Interviewer: The target is a DUF4240 domain-containing protein from Neisseriaceae.

Target sequence: MINLFNSKEEFFSFFLNEEWSISKKFLDDKSWNAIPVPNTLTLIESEWLSNSIHSLGFDHYIEFTFEYEGDIYQRKIANNQENIFYSDFNNLQSYIIITNENLDFIYFRNQNNLYHLFCGKYDFIYNCVKCSNRMAKEIFFSYGVYDYNEQNDEHYYLKKIWEYYKS

Starting binder: MREAALRLIEALRSFKTLEERVAVLEDLREEFGPDAQIDRAIADLRRVIATGGNETEAYWVFQVAFSNFFRRQIRRAARQ

Co-folded model of the target and the binder:
């Protein structure tokens, strides 16, 4: 996967916009949607993601981890709920992208752990987050601010994220 | 970090019913004091228990609130 890029800058520009989130251009080129989910990956979301990857015919997934403008680390990992959860939980200092060899979907979590995205065709997203847009929006804003974080800046940022992907 | 992740997974798997999940959130509030996400999660789960709403969404809400609380406690301990 990473061998398709001549540099880390080429990798970043392929996936990310200037705000270091999955670019709308990337999504539109694939006719994909994205749904924002608050904070870090949960265990039940790990189960849903693992099942969705298996349904695509893959028993492994590809993990990319990187810090802002940093080196990109790639691993190929056996697909199960616990491994997906560990990929997210054990790399909380980094951006993470989870995908497969065909680039059939993207799981993305930002480096500050404020939100994550499930990106793909409608059926993939529905299998990872089984709720209406209205309910997903309610959850995103009700649980998207940590008590330790400055709420005013984070709330504004999360509003920008939601509007970028769901407006 | 792997040991902390294993303990979190074990804890999340040990609570089976909506009532058990509410009880653990109430225990957290009693032990650590008020928390906006914990309070909201308790209210959301109690609504599902009372009205028969979507249990999968309630479980998801529980996991978000519990995991966020666990992470906040780890961050607080690291600063002390």
């Amino acid at each position: 996967m990473i061998n398709l890029f001549n540099s880390k800058e080429e990798f970043f520009s392929f996936f990310l916009n200037e705000e270091w989130s999955i670019s709308k251009k990337f999504l539109d080129d694939k006719s994909w949607n994205a749904i924002p989910v608050p904070n870090t990956l949960t265990l039940i979301e790990s189960e849903w993601l693992s099942n969705s990857i298996h349904s695509l015919g893959f028993d492994h997934y590809i993990e990319f981890t990187f810090e802002y403008e940093g080196d990109i680390y790639q691993r190929k990992i056996a697909n199960n709920q616990e491994n997906i959860f560990y990929s997210d939980f054990n790399n909380l200092q980094s951006y993470i992208i989870i995908t497969n060899e065909n680039l059939d979907f993207i799981y993305f979590r930002n480096q500050n752990n404020l939100y994550h995205l499930f990106c793909g065709k409608y059926d993939f997203i529905y299998n990872c987050v089984k709720c209406s847009n209205r309910m997903a929006k309610e959850i995103f804003f009700s649980y998207g601010v940590y008590d330790y974080n400055e709420q005013n800046d984070e709330h504004y940022y999360l509003k920008k994220i939601w509007e970028y992907y769901k407006s | 970090m792997r040991e902390a992740a294993l303990r979190l997974i074990e804890a999340l798997r040990s609570f089976k019913t909506l009532e058990e999940r509410v009880a653990v959130l109430e225990d957290l509030r009693e032990e650590f004091g008020p928390d906006a996400q914990i309070d909201r999660a308790i209210a959301d789960l109690r609504r599902v228990i009372a009205t028969g709403g979507n249990e999968t969404e309630a479980y998801w809400v529980f996991q978000v609130a519990f995991s966020n609380f666990f992470r906040r406690q780890i961050r607080r301990a690291a600063r002390q």

All structures and outcomes here are computed, with no experimental confirmation.

The first trial swaps binder residues Gln37Asp and Asn68Ala. Gln37 hydrogen-bonds to the target backbone at Tyr143 and Val145, and Asn68 to target Asn39. Does the fit improve?

Designer: No, predicted binding worsens greatly, with no reliable pose. Losing either amide's hydrogen bonds could be responsible.

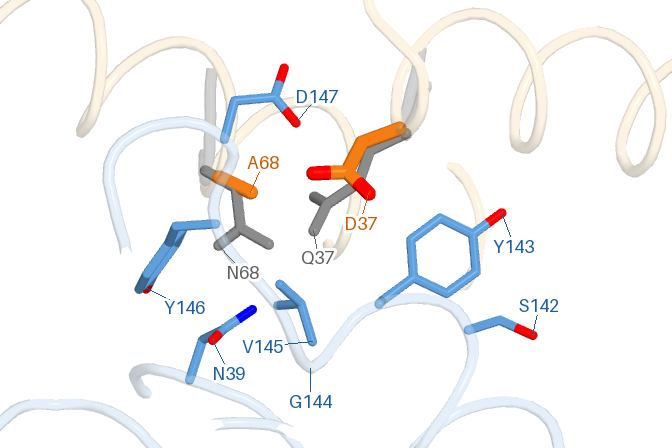
Gln37Asp and Asn68Ala overlaid on the parent's pose near target Asn39 and Tyr143, with old side chains gray, new ones orange and target residues blue. Here and below, any dashes link polar atoms that lie close in one sampled model; some don't hold up in repeat predictions, and the text doesn't count them.

Interviewer: Are Trp60Ile and Arg76Trp harmful or helpful? Trp60 lies against target Val37, Val129, Cys131 and Ile139 and hydrogen-bonds to Glu45; Arg76 bonds to target Tyr148.

Designer: Very harmful, the prediction suggests, and the placement becomes uncertain. Isoleucine probably cannot replace tryptophan's broad ring and hydrogen-bond donor, though Arg76Trp may contribute.

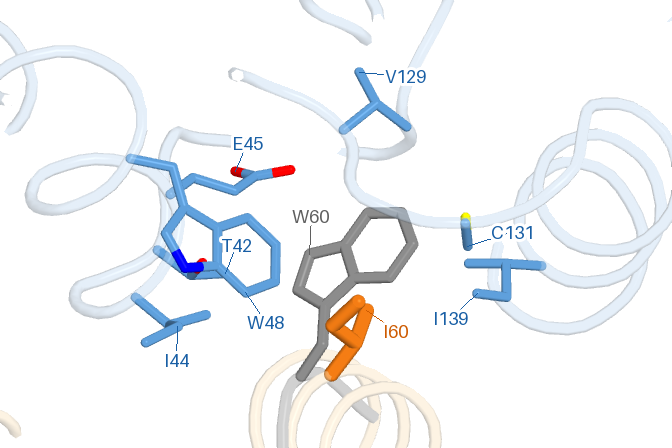
Trp60Ile near target Glu45, Val129, Cys131 and Ile139.

Interviewer: How do Met1Ser and Asn68Ala affect predicted affinity? Met1 rests on target Phe89 and Asn90, and Asn68 bonds to target Asn39.

Designer: Predicted affinity falls sharply, without a dependable pose. Asn68Ala has now accompanied two large losses, making it a suspect.

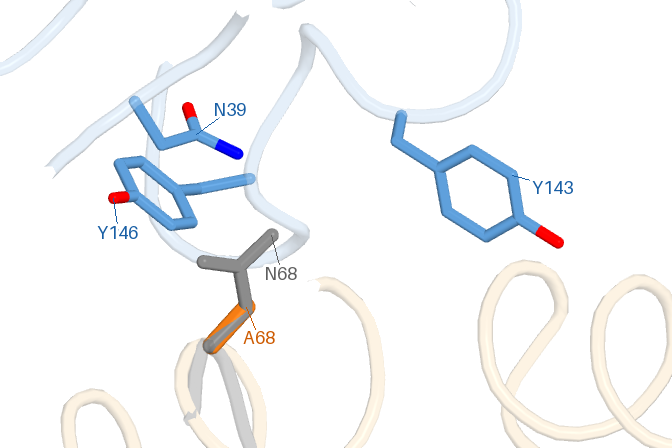
Asn68Ala overlaid on the parent's pose near target Asn39.

Interviewer: Arg13 hydrogen-bonds to target Gln81 and forms a salt bridge with Glu82; Ala41's backbone bonds to target Tyr143. Does Arg13Lys with Ala41Leu outperform the parent?

Designer: No, it underperforms in the prediction. Lys13 touches target Leu43 instead, while Leu41 meets Tyr143 without the bond. Charge alone may not replace arginine's reach and branched tip.

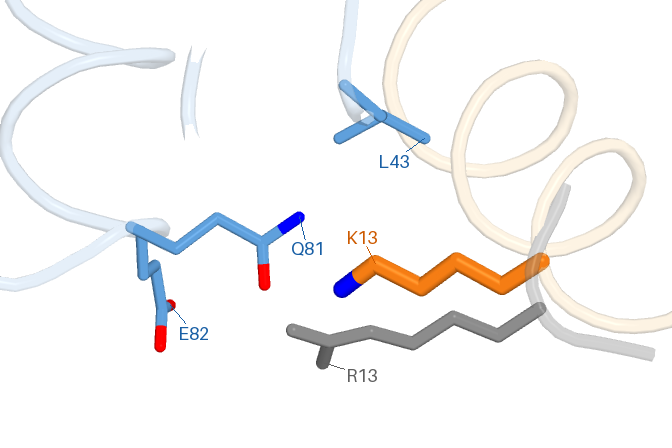
Arg13Lys near target Leu43, Gln81 and Glu82.

Interviewer: Is Gln37Glu with Gln63Glu predicted to bind worse? Gln37 bonds to the target backbone around Tyr143. Gln63, in helix 4, touches target Thr42 and bonds to the backbone of Leu43 and Ile44.

Designer: No, about equally, as modelled. Glu63 keeps those contacts. Glu37 loses its bonds but stays against Tyr143, which the binder's Ala41 and Ala65 now lean on too. Gln37's bonds seem dispensable here.

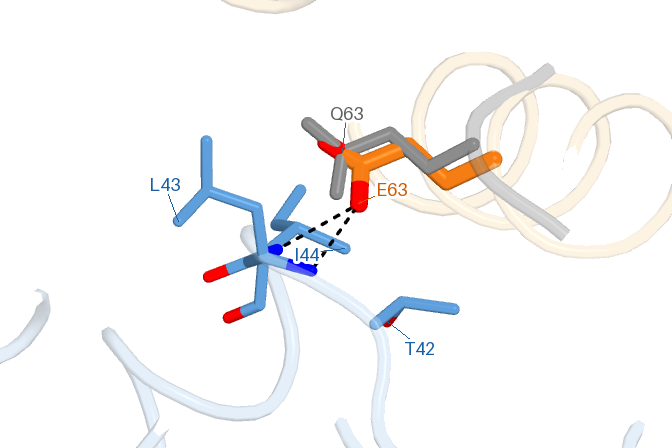
Gln63Glu beside target Thr42, Leu43 and Ile44.

Interviewer: In helix 1, Arg2 touches target Tyr86, and Ile9 sits against target Leu43, Phe85 and Tyr86. Do Arg2Tyr and Ile9Met improve the fit?

Designer: No, computed binding worsens. Both keep their partners, and Met9 also reaches target Glu82, so the contacts don't explain the loss.

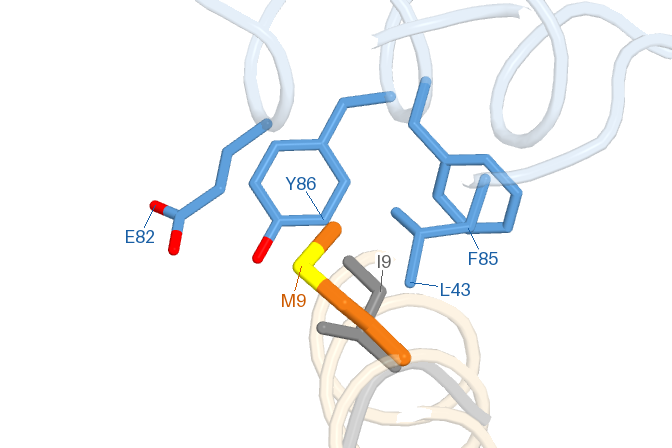
Ile9Met among target Leu43, Glu82, Phe85 and Tyr86.

Interviewer: Do Phe70Arg and Arg79Gln help or harm? Phe70 grazes target Phe89, and Arg79 rests on target Tyr148.

Designer: Apparently they do great harm: no trustworthy pose is predicted. A charge may suit Phe89's nonpolar surroundings poorly, although Arg79's contact could matter too.

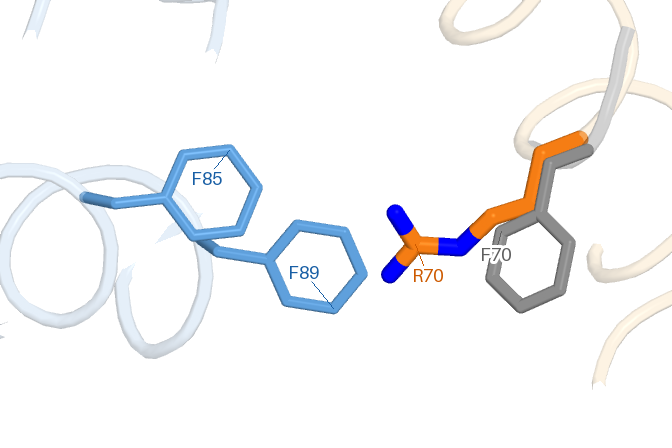
Phe70Arg overlaid on the parent's pose near target Phe85 and Phe89.

Interviewer: What do Met1Arg and Ala41Phe do to computed affinity? Met1 touches target Phe89 and Asn90; Ala41's backbone bonds to target Tyr143.

Designer: Predicted affinity drops steeply, and the pose is unsettled. Both enlargements of Ala41 have come with losses, so space there may be tight.

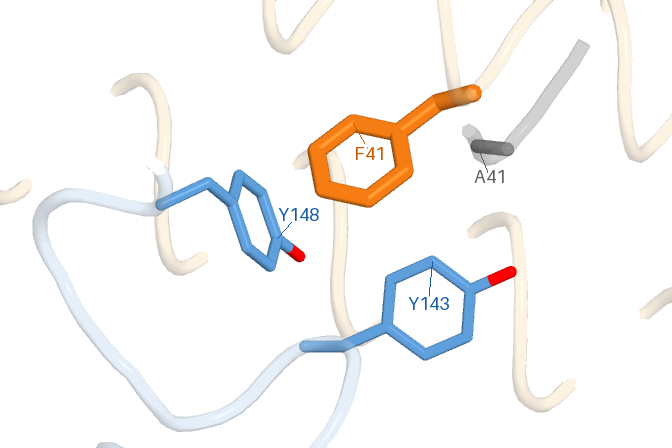
Ala41Phe near target Tyr143 and Tyr148.

Interviewer: Does Arg13Tyr with Val64Ala beat the parent? Arg13 engages target Gln81 and Glu82, and Val64 lies against target Tyr143.

Designer: No, it is predicted to fall short, with no clear placement. Tyrosine cannot form the salt bridge, and alanine offers Tyr143 less surface; either might hurt.

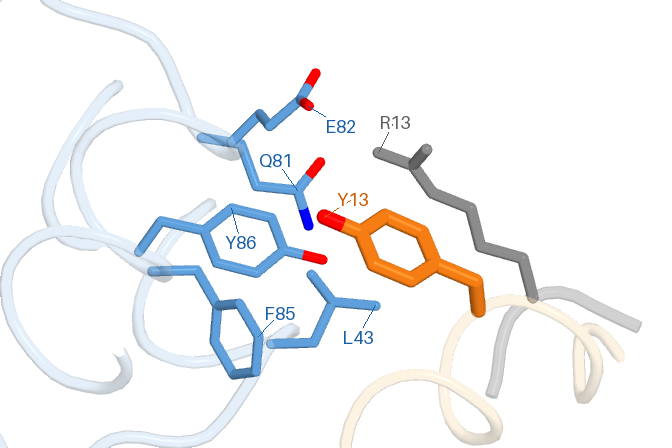
Arg13Tyr near target Gln81 and Glu82.

Interviewer: Is Asn68Arg with Arg72Gln expected to bind worse? Asn68 bonds to target Asn39, and Arg72 has a backbone hydrogen bond with target Tyr148.

Designer: Yes, worse in the prediction, and the pose is doubtful. Position 68 may need a compact polar group, though neither swap is isolated.

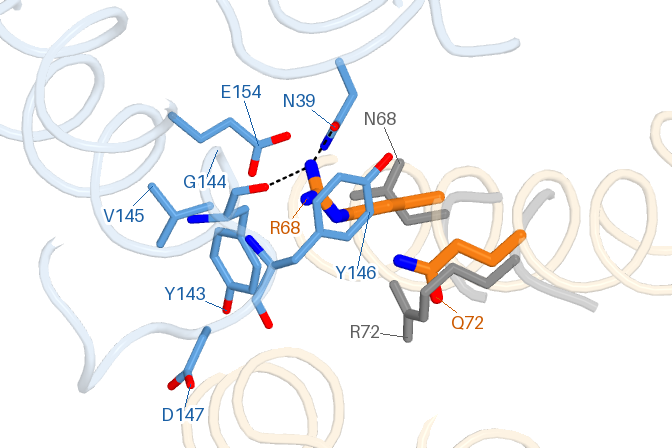
Asn68Arg and Arg72Gln near target Asn39, Tyr143 and Tyr146.

Interviewer: Ala5 nestles against target Tyr86 and Phe89, and Arg79 against target Tyr148. Do Ala5Ile and Arg79Glu improve the fit?

Designer: No, predicted binding is far worse, with no convincing pose. Isoleucine may crowd the rings, or reversing the charge at 79 may be costly.

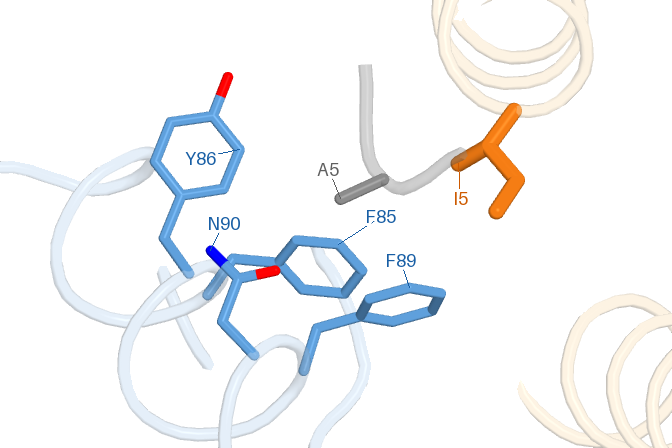
Ala5Ile overlaid on the parent's pose near target Tyr86 and Phe89.

Interviewer: Are Gln63Asp and Val64Ile harmful or helpful? Gln63 bonds to the target backbone at Leu43 and Ile44; Val64 touches target Tyr143.

Designer: Very helpful, by the prediction, and this becomes the parent. Asp63 lets go of Leu43 but keeps the Ile44 bond. Ile64 reaches target Pro38 and Thr42 as well as Tyr143. Its extra carbon plausibly fills a gap, consistent with the loss accompanying alanine, but the swaps share the credit.

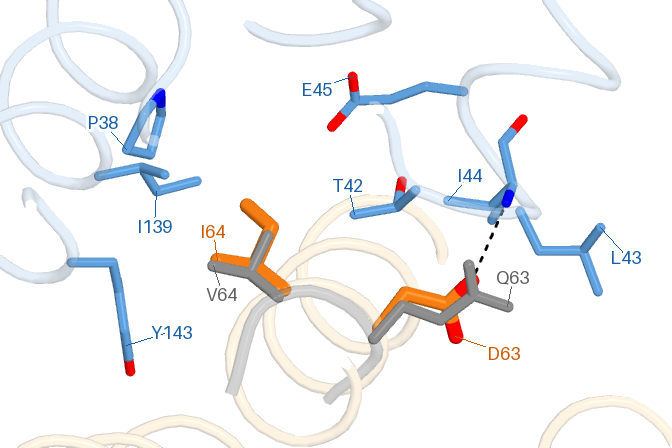
Gln63Asp and Val64Ile among target Pro38, Thr42, Ile44 and Tyr143.

Interviewer: How do Met1Gly and Arg13Gln affect this parent's modelled affinity? Met1 touches target Phe89, while Arg13 holds target Gln81 and Glu82.

Designer: Computed affinity decreases greatly. Gly1 only brushes the target, and Gln13 trades the polar partners for target Leu43. Every Arg13 replacement has accompanied a loss, suggesting its salt bridge and hydrogen bond matter.

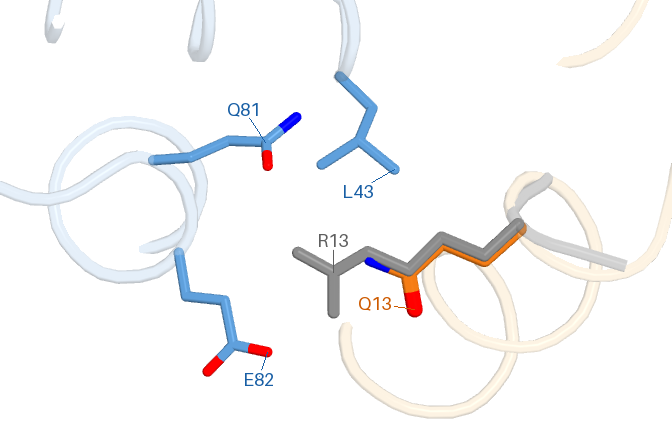
Arg13Gln near target Leu43, Gln81 and Glu82.

Interviewer: Arg2 now just skims target Asn90, and Ser67 target Thr42. Does Arg2Gln with Ser67Thr outperform the parent?

Designer: Yes, it does in the prediction, and both swaps carry forward. Gln2 still skims Asn90, and Thr67 grazes target Thr40 and Thr42. Elsewhere, the binder's Phe70 settles on target Phe89 and Gln37 bonds to Val145's backbone, while Arg71 loses a bond to Thr40. The benefit may be indirect, since neither new side chain touches much.

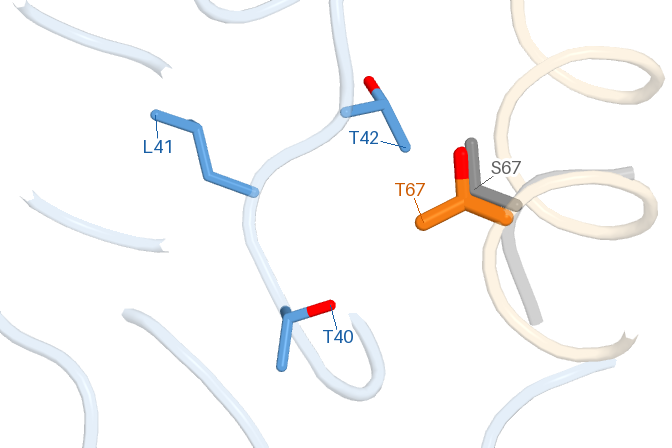
Ser67Thr near target Thr40 and Thr42.

Interviewer: Is Met1Ser with Arg21Lys predicted to bind worse? Met1 now only brushes target Phe89 and Asn90; Arg21 has no lasting target contact.

Designer: No, predicted binding is about equal, and the parent stays. The new residues are similarly peripheral. That adds to the suspicion of Asn68Ala in its earlier pairing with Met1Ser, although the parent was different.

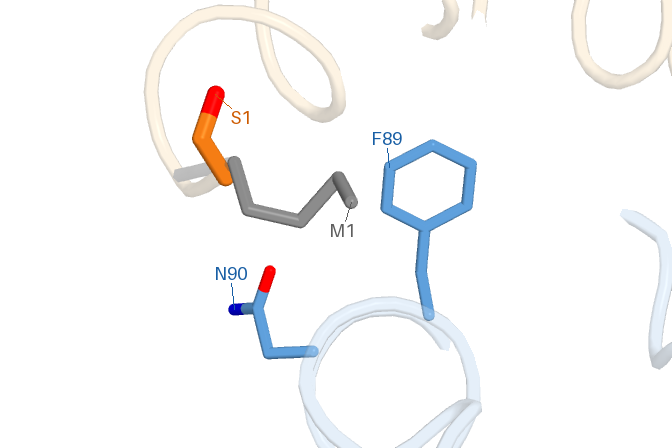
Met1Ser near target Phe89 and Asn90.

Interviewer: Do Arg40Met and Asn68Tyr improve the fit? Arg40 bonds to target Ser142 and lies on Tyr143; Asn68 bonds to target Asn39 and Tyr143's backbone.

Designer: No, modelled binding worsens. Met40 still touches Ser142 and Tyr143, and Tyr68 touches Asn39, but the hydrogen bonds vanish. Contact alone seems a poor substitute for them.

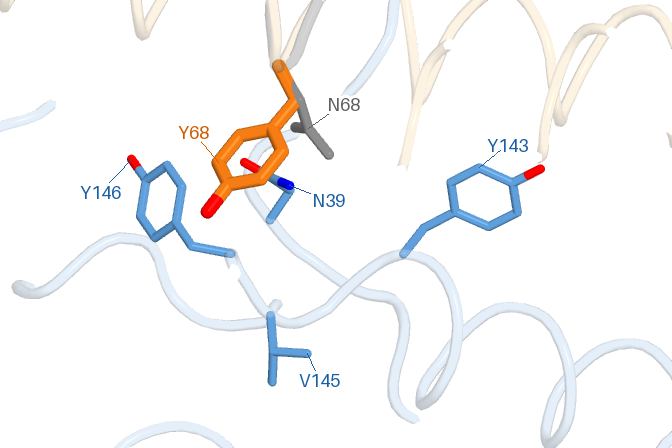
Asn68Tyr near target Asn39 and Tyr143.

Interviewer: Are Ala5His and Phe70Leu helpful or harmful? Ala5 sits against target Tyr86 and Phe89, and Phe70 against that same Phe89.

Designer: Very harmful, according to the prediction. His5 keeps both neighbors, but Leu70 loses steady contact. The binder's Leu8, Ile9 and Arg13 also lose contacts, so bulk at 5 may displace helix 1.

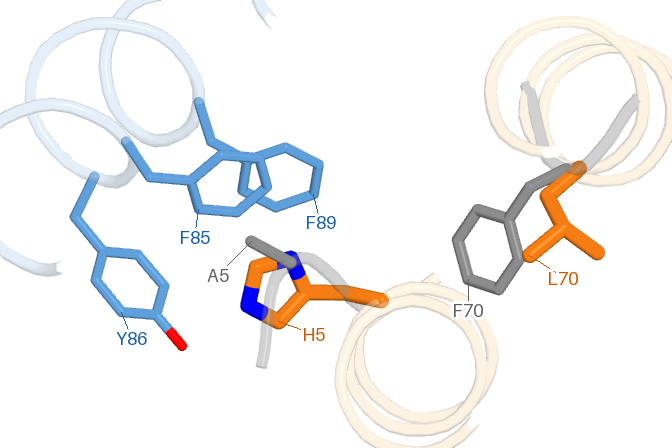
Ala5His and Phe70Leu near target Tyr86 and Phe89, with the parent overlaid on the variant's pose.

Interviewer: Which design is best overall?

Designer: The one carrying Arg2Gln, Gln63Asp, Val64Ile and Ser67Thr. It is predicted to bind far better than the start, with a confidently modelled interface.

Final binder: MQEAALRLIEALRSFKTLEERVAVLEDLREEFGPDAQIDRAIADLRRVIATGGNETEAYWVFDIAFTNFFRRQIRRAARQ

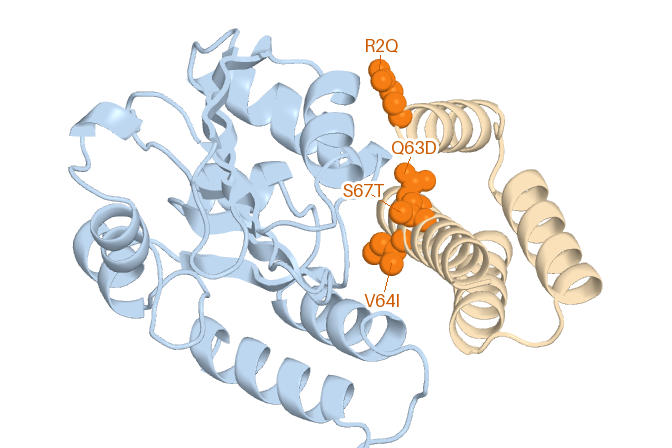
The final complex, target pale blue and binder pale orange, with changed side chains as orange spheres.

Interviewer: What does this target want from a binder?

Designer: Since the swaps came in pairs, single-position preferences are inferences. On binder helix 4, the predictions favor Trp60 across the target's largely nonpolar patch beside Glu45, Asp63 with Ile64 near target Thr42, a compact amide at 68 for target Asn39, and an aromatic ring at 70 for target Phe89.

On helix 1, they favor a small Ala5 and nonpolar Leu8 and Ile9 against the target's Phe85, Tyr86 and Phe89, with Arg13 reaching target Gln81 and Glu82. On helix 3, they favor a small Ala41, with Arg40 and Asp44 hydrogen-bonding to target Ser142 and Tyr143.

They disfavor added bulk at 5 or 41, shrinking 60 or 64, and giving up the polar bonds at 13 or 68.